Shaping a nanobody against a Helicobacter MORN repeat variant

The starting design is a nanobody that sits across the strands and loops of its target, a MORN repeat variant from Helicobacter. All structures here are models, so every binding effect is a prediction and none is a measurement.

Target sequence: MGKITFKNSDEKGYEAIMKGYYESGKLKTEMTVKNDCLDGIAKEYYESGKLKMEGSYKDCGRDGVMKIYYESGNVKNELTASEDGQYDDKFYTEDGNLLGVVRYNGKAIESVKCAKKKLNDKEAKEIREKFIQLKLRQQDDEHDFIKKHCK

Starting nanobody, numbered sequentially along the chain: QVQLQESGGGLVQAGGSLRLSCAASGNSFSILYSGWYRQAPGKEREFVAGILDDGTTFYADSVKGRFTISRDNAKNTVYLQMNSLKPEDTAVYYCAVLAEDPGGGFLVKLYWGQGTQVTVSS

The predicted pose of the binder on its target:
Amino acid sequence: MGKITFKNSDEKGYEAIMKGYYESGKLKTEMTVKNDCLDGIAKEYYESGKLKMEGSYKDCGRDGVMKIYYESGNVKNELTASEDGQYDDKFYTEDGNLLGVVRYNGKAIESVKCAKKKLNDKEAKEIREKFIQLKLRQQDDEHDFIKKHCK
Amino acid sequence: QVQLQESGGGLVQAGGSLRLSCAASGNSFSILYSGWYRQAPGKEREFVAGILDDGTTFYADSVKGRFTISRDNAKNTVYLQMNSLKPEDTAVYYCAVLAEDPGGGFLVKLYWGQGTQVTVSS
């Protein structure tokens, strides 16, 4: 079940709250749109009601830190956005150990770095290319990939 | 930039059917959500139906069981099959698409179509 509530701010703009629900009636997604832009806090929940994802948007773009959680409540990914579409995606185990960091520049994967293993230039190039191929499959286990290649 | 082209509106008698289409085009974008909204004169725009990128569908209570949203990913097109139409369904119907633009900053924007008139006569 889905719901959108429009807030009539003025004749020049609007605000809308978009909510999506599981078949059980539990809240699945919530986000705010202001004047055609994602703006404000966006959240996603597991069907259990536990927080799955929380991030902030400003003027259509990501703003600050976005966190993705395991259903246990521990951080799974921490994404830190910076200027001009550059961001880092930190990968964690369910126990809280950092596995690695993927750096993006726009949609491009700029680098893949391991938390406990320093990669030489050849290794860094290879892991990056393999990660790109993983992403092209669209059905991936990014955490398993990082864990495997950063051992 | 995402551009939306709506079609399929028109005049129909109560109990009839219409099929709306909304084709999305543009350079390199990812659709996260597609939906249909409607606005009758003097009223606020209201949600009708939506579909997420994982295929999950949503319906307003007033249209559930009568309207079906679907999509064709190869054509970036979303459809609204409207059956058992009633005079209270009369409105301008808008397609809306939440998409991630590949421009700098991974912009996420809600794009709107121009609207298509649906008129249901008694």
């Amino acid at each position: 079940m889905g719901k959108i509530t429009f807030k009539n701010s003025d004749e020049k703009g609007y605000e809308a709250i978009m909510k999506g629900y599981y078949e059980s009636g539990k809240l699945k997604t919530e986000m705010t749109v202001k004047n055609d832009c994602l703006d404000g806090i966006a959240k996603e929940y597991y069907e259990s009601g536990k927080l799955k994802m929380e991030g902030s948007y400003k003027d259509c773009g990501r703003d600050g830190v976005m966190k993705i959680y395991y259903e246990s409540g521990n951080v799974k990914n921490e994404l830190t956005a910076s200027e001009d579409g550059q961001y880092d995606d930190k990968f964690y185990t369910e126990d809280g150990n950092l596995l690695g960091v993927v750096r993006y520049n726009g949609k491009a994967i700029e680098s893949v770095k391991c938390a406990k293993k320093k990669l030489n230039d050849k290794e860094a190039k290879e892991i990056r290319e393999k990660f790109i191929q993983l992403k092209l499959r669209q059905q991936d286990d990014e955490h398993d990939f990082i864990k495997k290649h950063c051992k | 930039q995402v551009q939306l082209q709506e079609s399929g509106g028109g005049l129909v008698q109560a109990g009839g059917s219409l099929r709306l289409s909304c084709a999305a085009s543009g350079n390199s974008f990812s659709i996260l959500y597609s939906g249909w909204y409607r606005q009758a004169p003097g009223k606020e725009r209201e949600f009708v139906a939506g579909i997420l990128d994982d295929g999950t569908t949503f319906y307003a209570d007033s249209v559930k069981g009568r309207f079906t949203i679907s999509r064709d990913n190869a054509k970036n097109t979303v459809y609204l099959q409207m059956n058992s139409l009633k005079p209270e369904d009369t409105a301008v119907y808008y397609c809306a698409v939440l998409a991630e633009d590949p421009g700098g900053g991974f912009l996420v924007k809600l794009y709107w179509g121009q609207g298509t008139q649906v008129t249901v006569s008694s």

Binder framework residues Tyr37, Arg45, Phe47 and Trp112 cover the target's first strands around Ile4 and Phe6. In CDR2, Phe58 rests near the target's N-terminus and Asp54 forms a salt bridge with target Lys28. CDR3 makes backbone hydrogen bonds through Val108 to target Leu38 and Cys60, and through Leu110 to target Asp36. Each step mutates the binder, beginning from the best design so far.

Do Glu100Gln and Leu110His, both in CDR3, favour binding or disfavour it?

Result: They are predicted to disfavour it. The variant has no reliable docked position. Glu100 only grazes target Arg62, whereas Leu110 lies against target Val33 and Asp36. Polar histidine may suit that spot poorly, but the mutations are not tested separately.

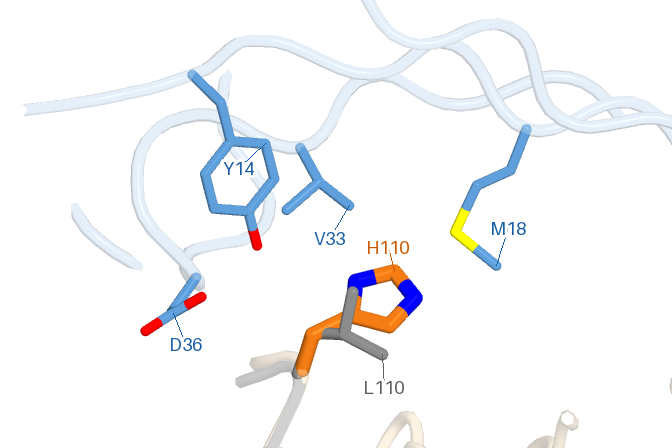
Leu110His, overlaid on the earlier pose, near target Val33 and Asp36, with the old side chain gray, the new one orange and target residues blue. Each close-up shows one of several predicted models, with close polar atoms joined by dashes; some don't hold up in repeat predictions, and the text doesn't count them.

Do Thr57Leu in CDR2 and Leu110Met in CDR3 improve binding, or are they a liability?

Result: They greatly improve predicted binding, and both are carried forward. Thr57 only brushes target Met1, while Leu57 forms a backbone hydrogen bond with target Gly2. Flexible, nonpolar Met110 keeps leucine's contacts. Binder Phe58 trades target Met1 and Gly20 for Lys3, suggesting that CDR2 settles differently along the first strand. Either mutation could be responsible.

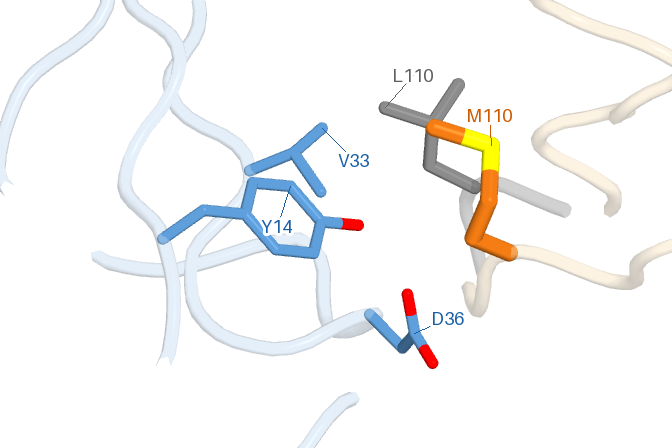
Leu110Met beside target Tyr14, Val33 and Asp36.

Should a variant with Phe58Leu, Phe106Leu and Leu107Lys bind worse than the best design so far?

Result: Yes, it is expected to bind far worse. Leu58 keeps target Gly2 and Ile4 but loses Lys3, Met18 and Lys19, and binder Leu57 loses its hydrogen bond. In CDR3, Leu106 gives up target Arg62 and Lys107 while reaching Gly106, and the binder's new Lys107 bonds to the backbone of target Asp59. Lost aromatic surface may outweigh that gain.

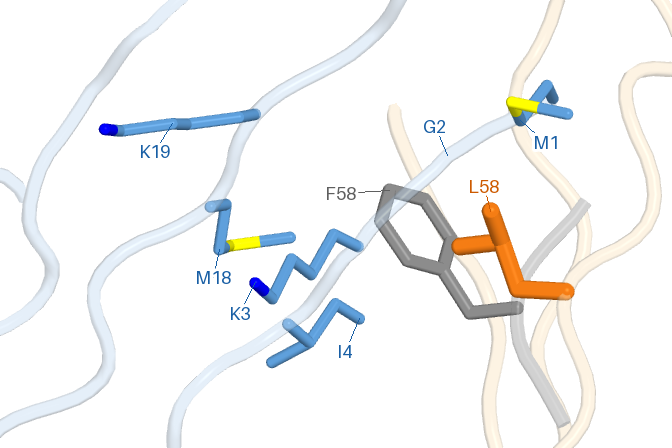
Phe58Leu among target Gly2, Lys3, Ile4, Met18 and Lys19.

Do Thr56Pro, Leu57Phe and Phe58Ser in CDR2 favour binding or disfavour it?

Result: The model strongly disfavours them. Pro56 still meets target Met1, and Phe57 keeps the backbone bond to target Gly2. Ser58 hydrogen-bonds to Gly2 but loses the rest of the patch phenylalanine covers, plausibly the main cost.

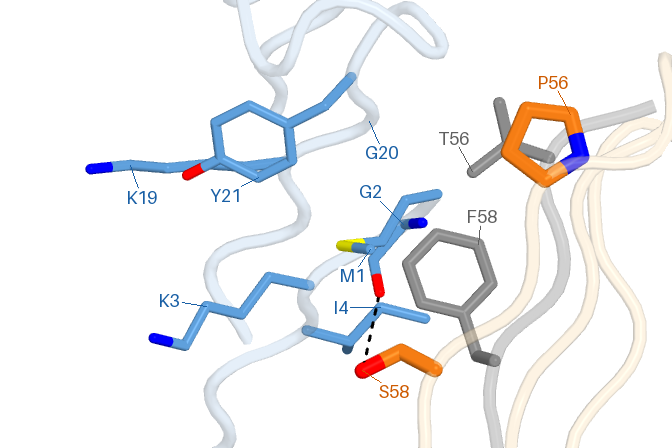
Phe58Ser and Thr56Pro near target Met1, Gly2, Lys3 and Ile4.

Are Asp54His in CDR2 and Leu98Asn in CDR3 an improvement or a liability?

Result: They are a large predicted liability. No dependable pose emerges. Histidine removes the negative charge paired with target Lys28, and asparagine puts a polar group where leucine meets target Val33. Either could hurt.

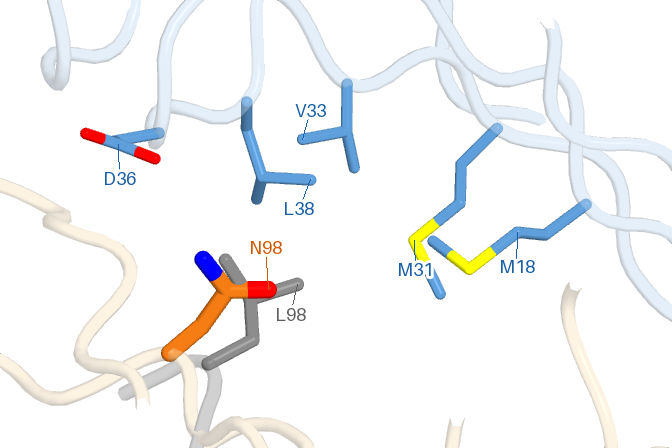
Leu98Asn with target Met31, Val33 and Leu38.

Would Phe58Lys, Leu98Met and Glu100Asp leave the binder weaker?

Result: Yes, far weaker by prediction. The model cannot place this variant with confidence. Replacing the ring over target Ile4 and Met18 with a charge, close to target Lys3 and Lys19, looks costly, though the milder CDR3 changes may contribute.

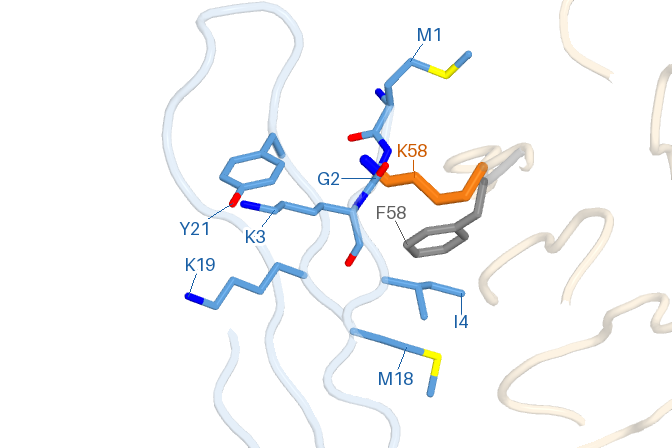
Phe58Lys, overlaid on the earlier pose, near target Lys3, Ile4, Met18 and Lys19.

Do Ser28Asp in CDR1, with Gly105Glu and Lys109Tyr in CDR3, favour binding?

Result: No, they are computed to disfavour it. Asp28 turns a glancing contact with target Lys107 into a salt bridge, and Tyr109 adds target Asp36 to its contact with Cys60. Position 105 remains marginal, shifting from target Arg62 to Gly85. These apparent gains do not explain the decline.

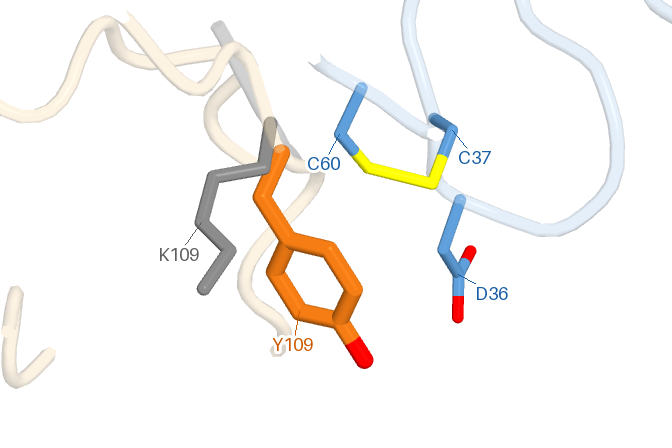
Lys109Tyr beside target Asp36, Cys37 and Cys60.

Does Val108Lys in CDR3 improve binding, or is it a liability?

Result: It is a serious liability in the model. Lys108 keeps the backbone bonds to target Leu38 and Cys60 and reaches target Tyr57, but binder Leu98 loses target Val33. A long, charged side chain probably fits this nonpolar site less well than compact valine.

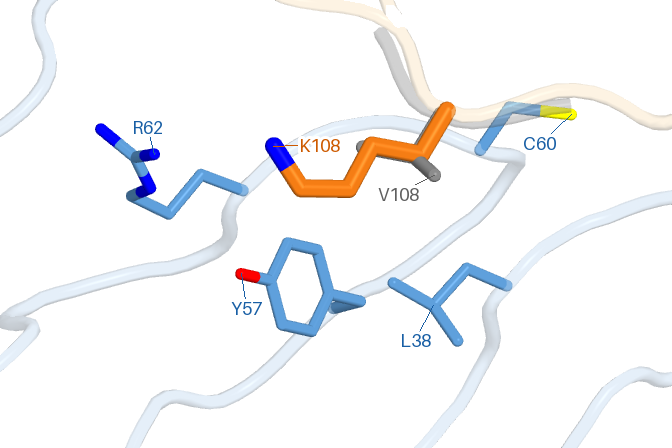
Val108Lys among target Leu38, Tyr57, Cys60 and Arg62.

Should Ser30Ile and Tyr33Leu in CDR1, together with Lys109Asp, weaken binding?

Result: Yes, a large loss is expected. The docking becomes uncertain. Ser30 has no lasting contact to lose, but Tyr33 lies on target Met18 and Lys109 on target Cys60. Removing the ring could matter, as could placing an acid near target Asp36.

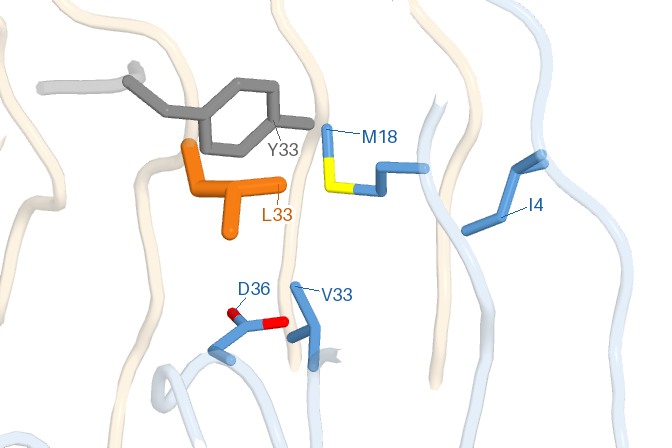
Tyr33Leu with target Ile4, Met18, Val33 and Asp36.

Do Thr56Arg and Leu107Ile favour binding or disfavour it?

Result: They heavily disfavour predicted binding. No convincing complex forms. Thr56 normally touches target Met1, and Leu107 target Cys60. Arginine brings bulk and positive charge near target Lys28, while isoleucine branches closer to the backbone. Their effects cannot be separated.

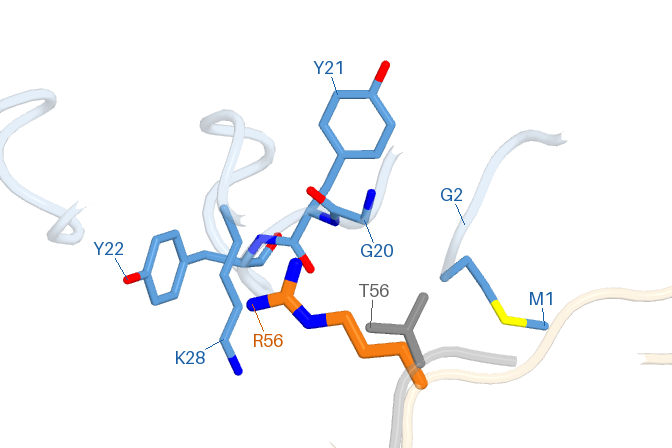
Thr56Arg, overlaid on the earlier pose, near target Met1, Tyr22 and Lys28.

Are Ser28Asp, Thr56Ser and Phe106Gly an improvement or a liability?

Result: They are a major computed liability. Asp28 leans on target Lys107, and Ser56 exchanges packing on target Met1 for a hydrogen bond to target Lys28. Gly106 loses phenylalanine's contacts with target Arg62, Tyr87 and Lys107, merely skimming Cys60. Glycine may also loosen CDR3.

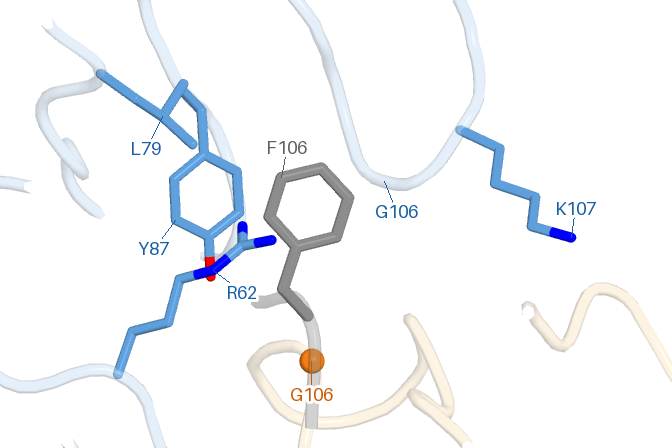
Phe106Gly near target Arg62, Tyr87 and Lys107.

Should Leu98Ala, Gly105Ala and Leu107Ser, all in CDR3, make the binder worse?

Result: Yes, much worse in the prediction. Its placement is unreliable. Shortening the leucines likely removes packing against target Val33 and Cys60, and alanine may restrict the loop at position 105.

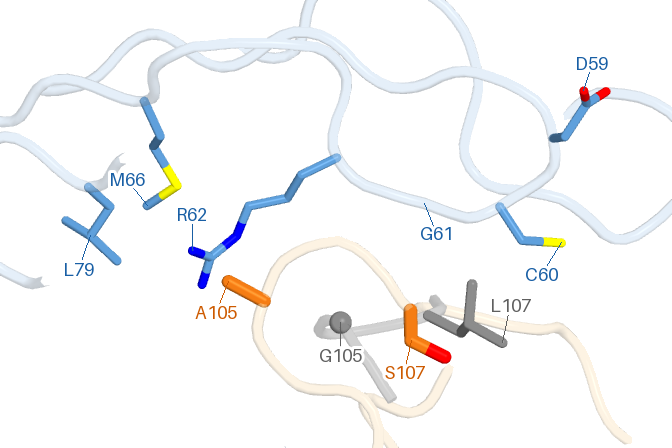
Gly105Ala and Leu107Ser, overlaid on the earlier pose, near target Asp59, Cys60 and Arg62.

Do Ser28Asp, Ser30Gly and Phe106Gln favour binding or disfavour it?

Result: Neither, it seems; predicted binding is about the same, and the best design so far stays. Asp28 packs against target Lys107 and bonds to it through the backbone, while position 30 remains out of contact. Gln106 only grazes the area around target Arg62 and Tyr87. A ring therefore seems dispensable here, at least alongside these CDR1 changes.

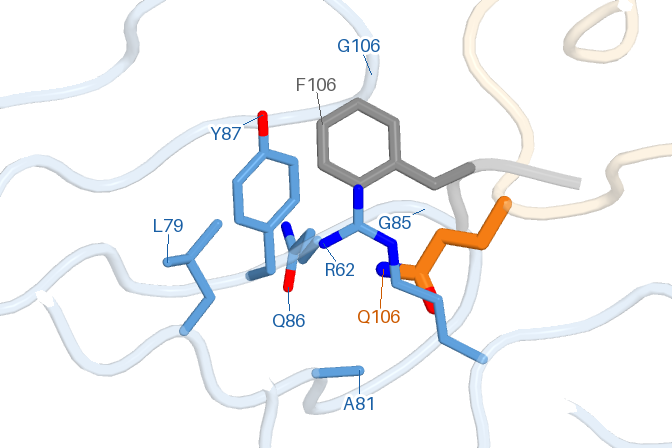
Phe106Gln near target Arg62, Gly85 and Tyr87.

Does Leu98Tyr improve binding, or is it a liability?

Result: It is a severe predicted liability. This mutation alone leaves the model without a trustworthy pose. Tyrosine is probably too bulky or too polar for the space leucine fills against target Val33.

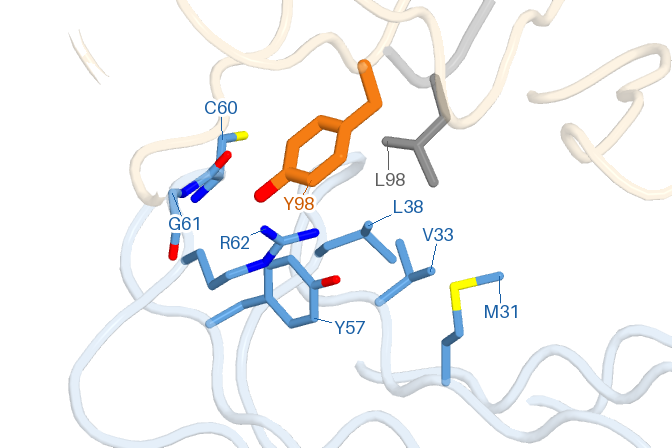
Leu98Tyr among target Met31, Val33, Leu38 and Tyr57.

Should Leu107Lys on its own bind worse than the best design so far?

Result: No, it is expected to bind better, and it is carried forward. Lysine preserves the packing on target Cys60 and adds a hydrogen bond to the backbone of target Asp59, a good use of its long stem and polar tip. The earlier loss involving this mutation thus points toward Phe58Leu, Phe106Leu or the combination.

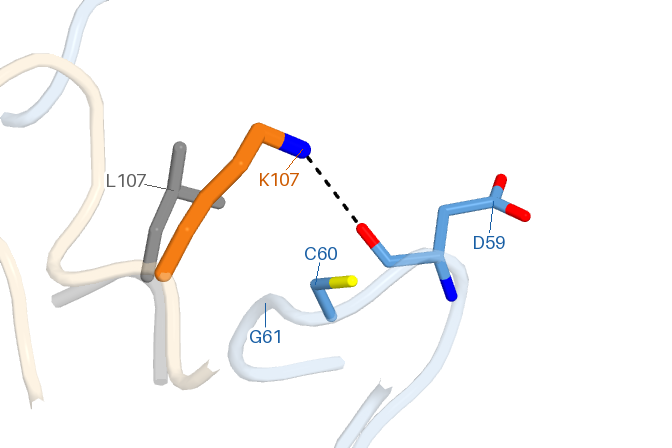
Leu107Lys beside target Asp59, Cys60 and Gly61.

Does Ile31Leu in CDR1 favour binding or disfavour it?

Result: It disfavours modelled binding. Neither residue touches the target consistently, yet binder Glu44 loses target Asn8 and binder Arg45 loses target Phe6. The effect appears indirect, and the contacts do not reveal its route.

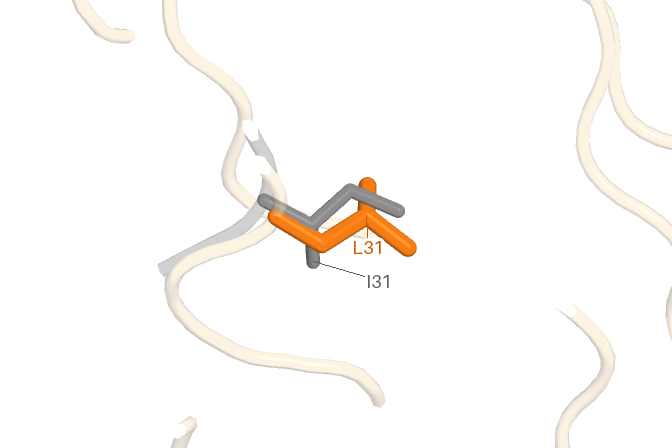
Ile31Leu, with no target residue close enough to draw.

Do Ser28Ile, Ser30Arg and Ile31Leu together improve binding, or are they a liability?

Result: They improve predicted binding, and all are kept. Ile28 packs against target Gln138, where serine only skims target Lys107. Previously out of contact, position 30 now brushes Gln138 and position 31 makes a backbone hydrogen bond to it. Binder Asn27 gains target Leu136, and Phe29 gains target Ile109 and Lys135, although Phe58 loses target Lys19. Since Ile31Leu alone is unfavourable, the benefit seems to depend on its neighbours repositioning CDR1.

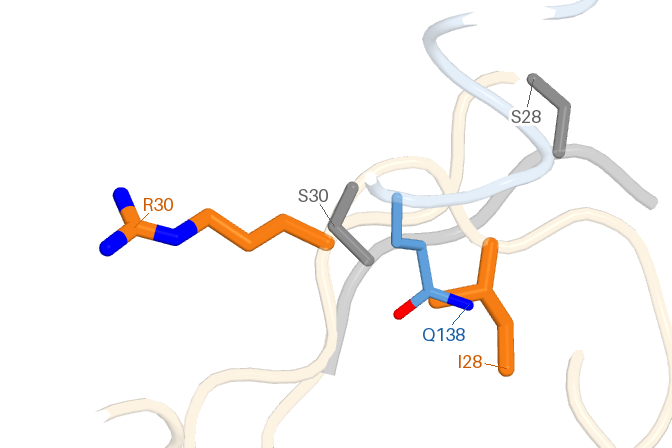
Ser28Ile and Ser30Arg near target Gln138, with the old binder overlaid on the new pose.

This design is the best overall, carrying Ser28Ile, Ser30Arg, Ile31Leu, Thr57Leu, Leu107Lys and Leu110Met. It has a confidently modelled interface and is predicted to bind far better than the start.

Final sequence: QVQLQESGGGLVQAGGSLRLSCAASGNIFRLLYSGWYRQAPGKEREFVAGILDDGTLFYADSVKGRFTISRDNAKNTVYLQMNSLKPEDTAVYYCAVLAEDPGGGFKVKMYWGQGTQVTVSS

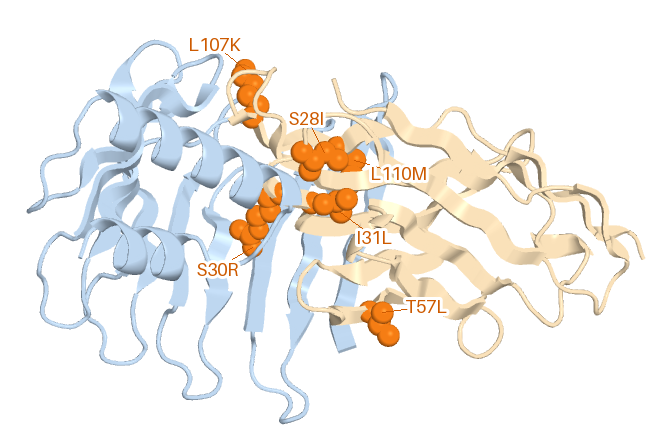
The final complex, with the target pale blue, the binder pale orange and side chains that differ from the start as orange spheres.

For this target, the predictions favour backbone pairing supported by well-fitted nonpolar side chains. In the binder's CDR2, that means Leu57 bonded to target Gly2, an aromatic at 58 over target Ile4 and Met18, and an acid at 54 facing target Lys28, though each is tested only alongside other changes. The framework aromatics stay over the target's first strands.

In CDR3, they favour leucine at 98 and methionine at 110 against target Val33, compact valine at 108 against target Leu38, and lysine at 107 reaching the backbone of target Asp59. Position 106 can accept glutamine in some company. CDR1 does best with Ile28, Arg30 and Leu31 together, meeting target Gln138 while Phe29 lies against the adjacent helix.

The clearest things to avoid are tyrosine at 98, lysine at 108 and leucine at 31 on its own. Every variant that replaces Phe58 or Leu98 also fares badly in the predictions, and an extra salt bridge or hydrogen bond does not guarantee a gain.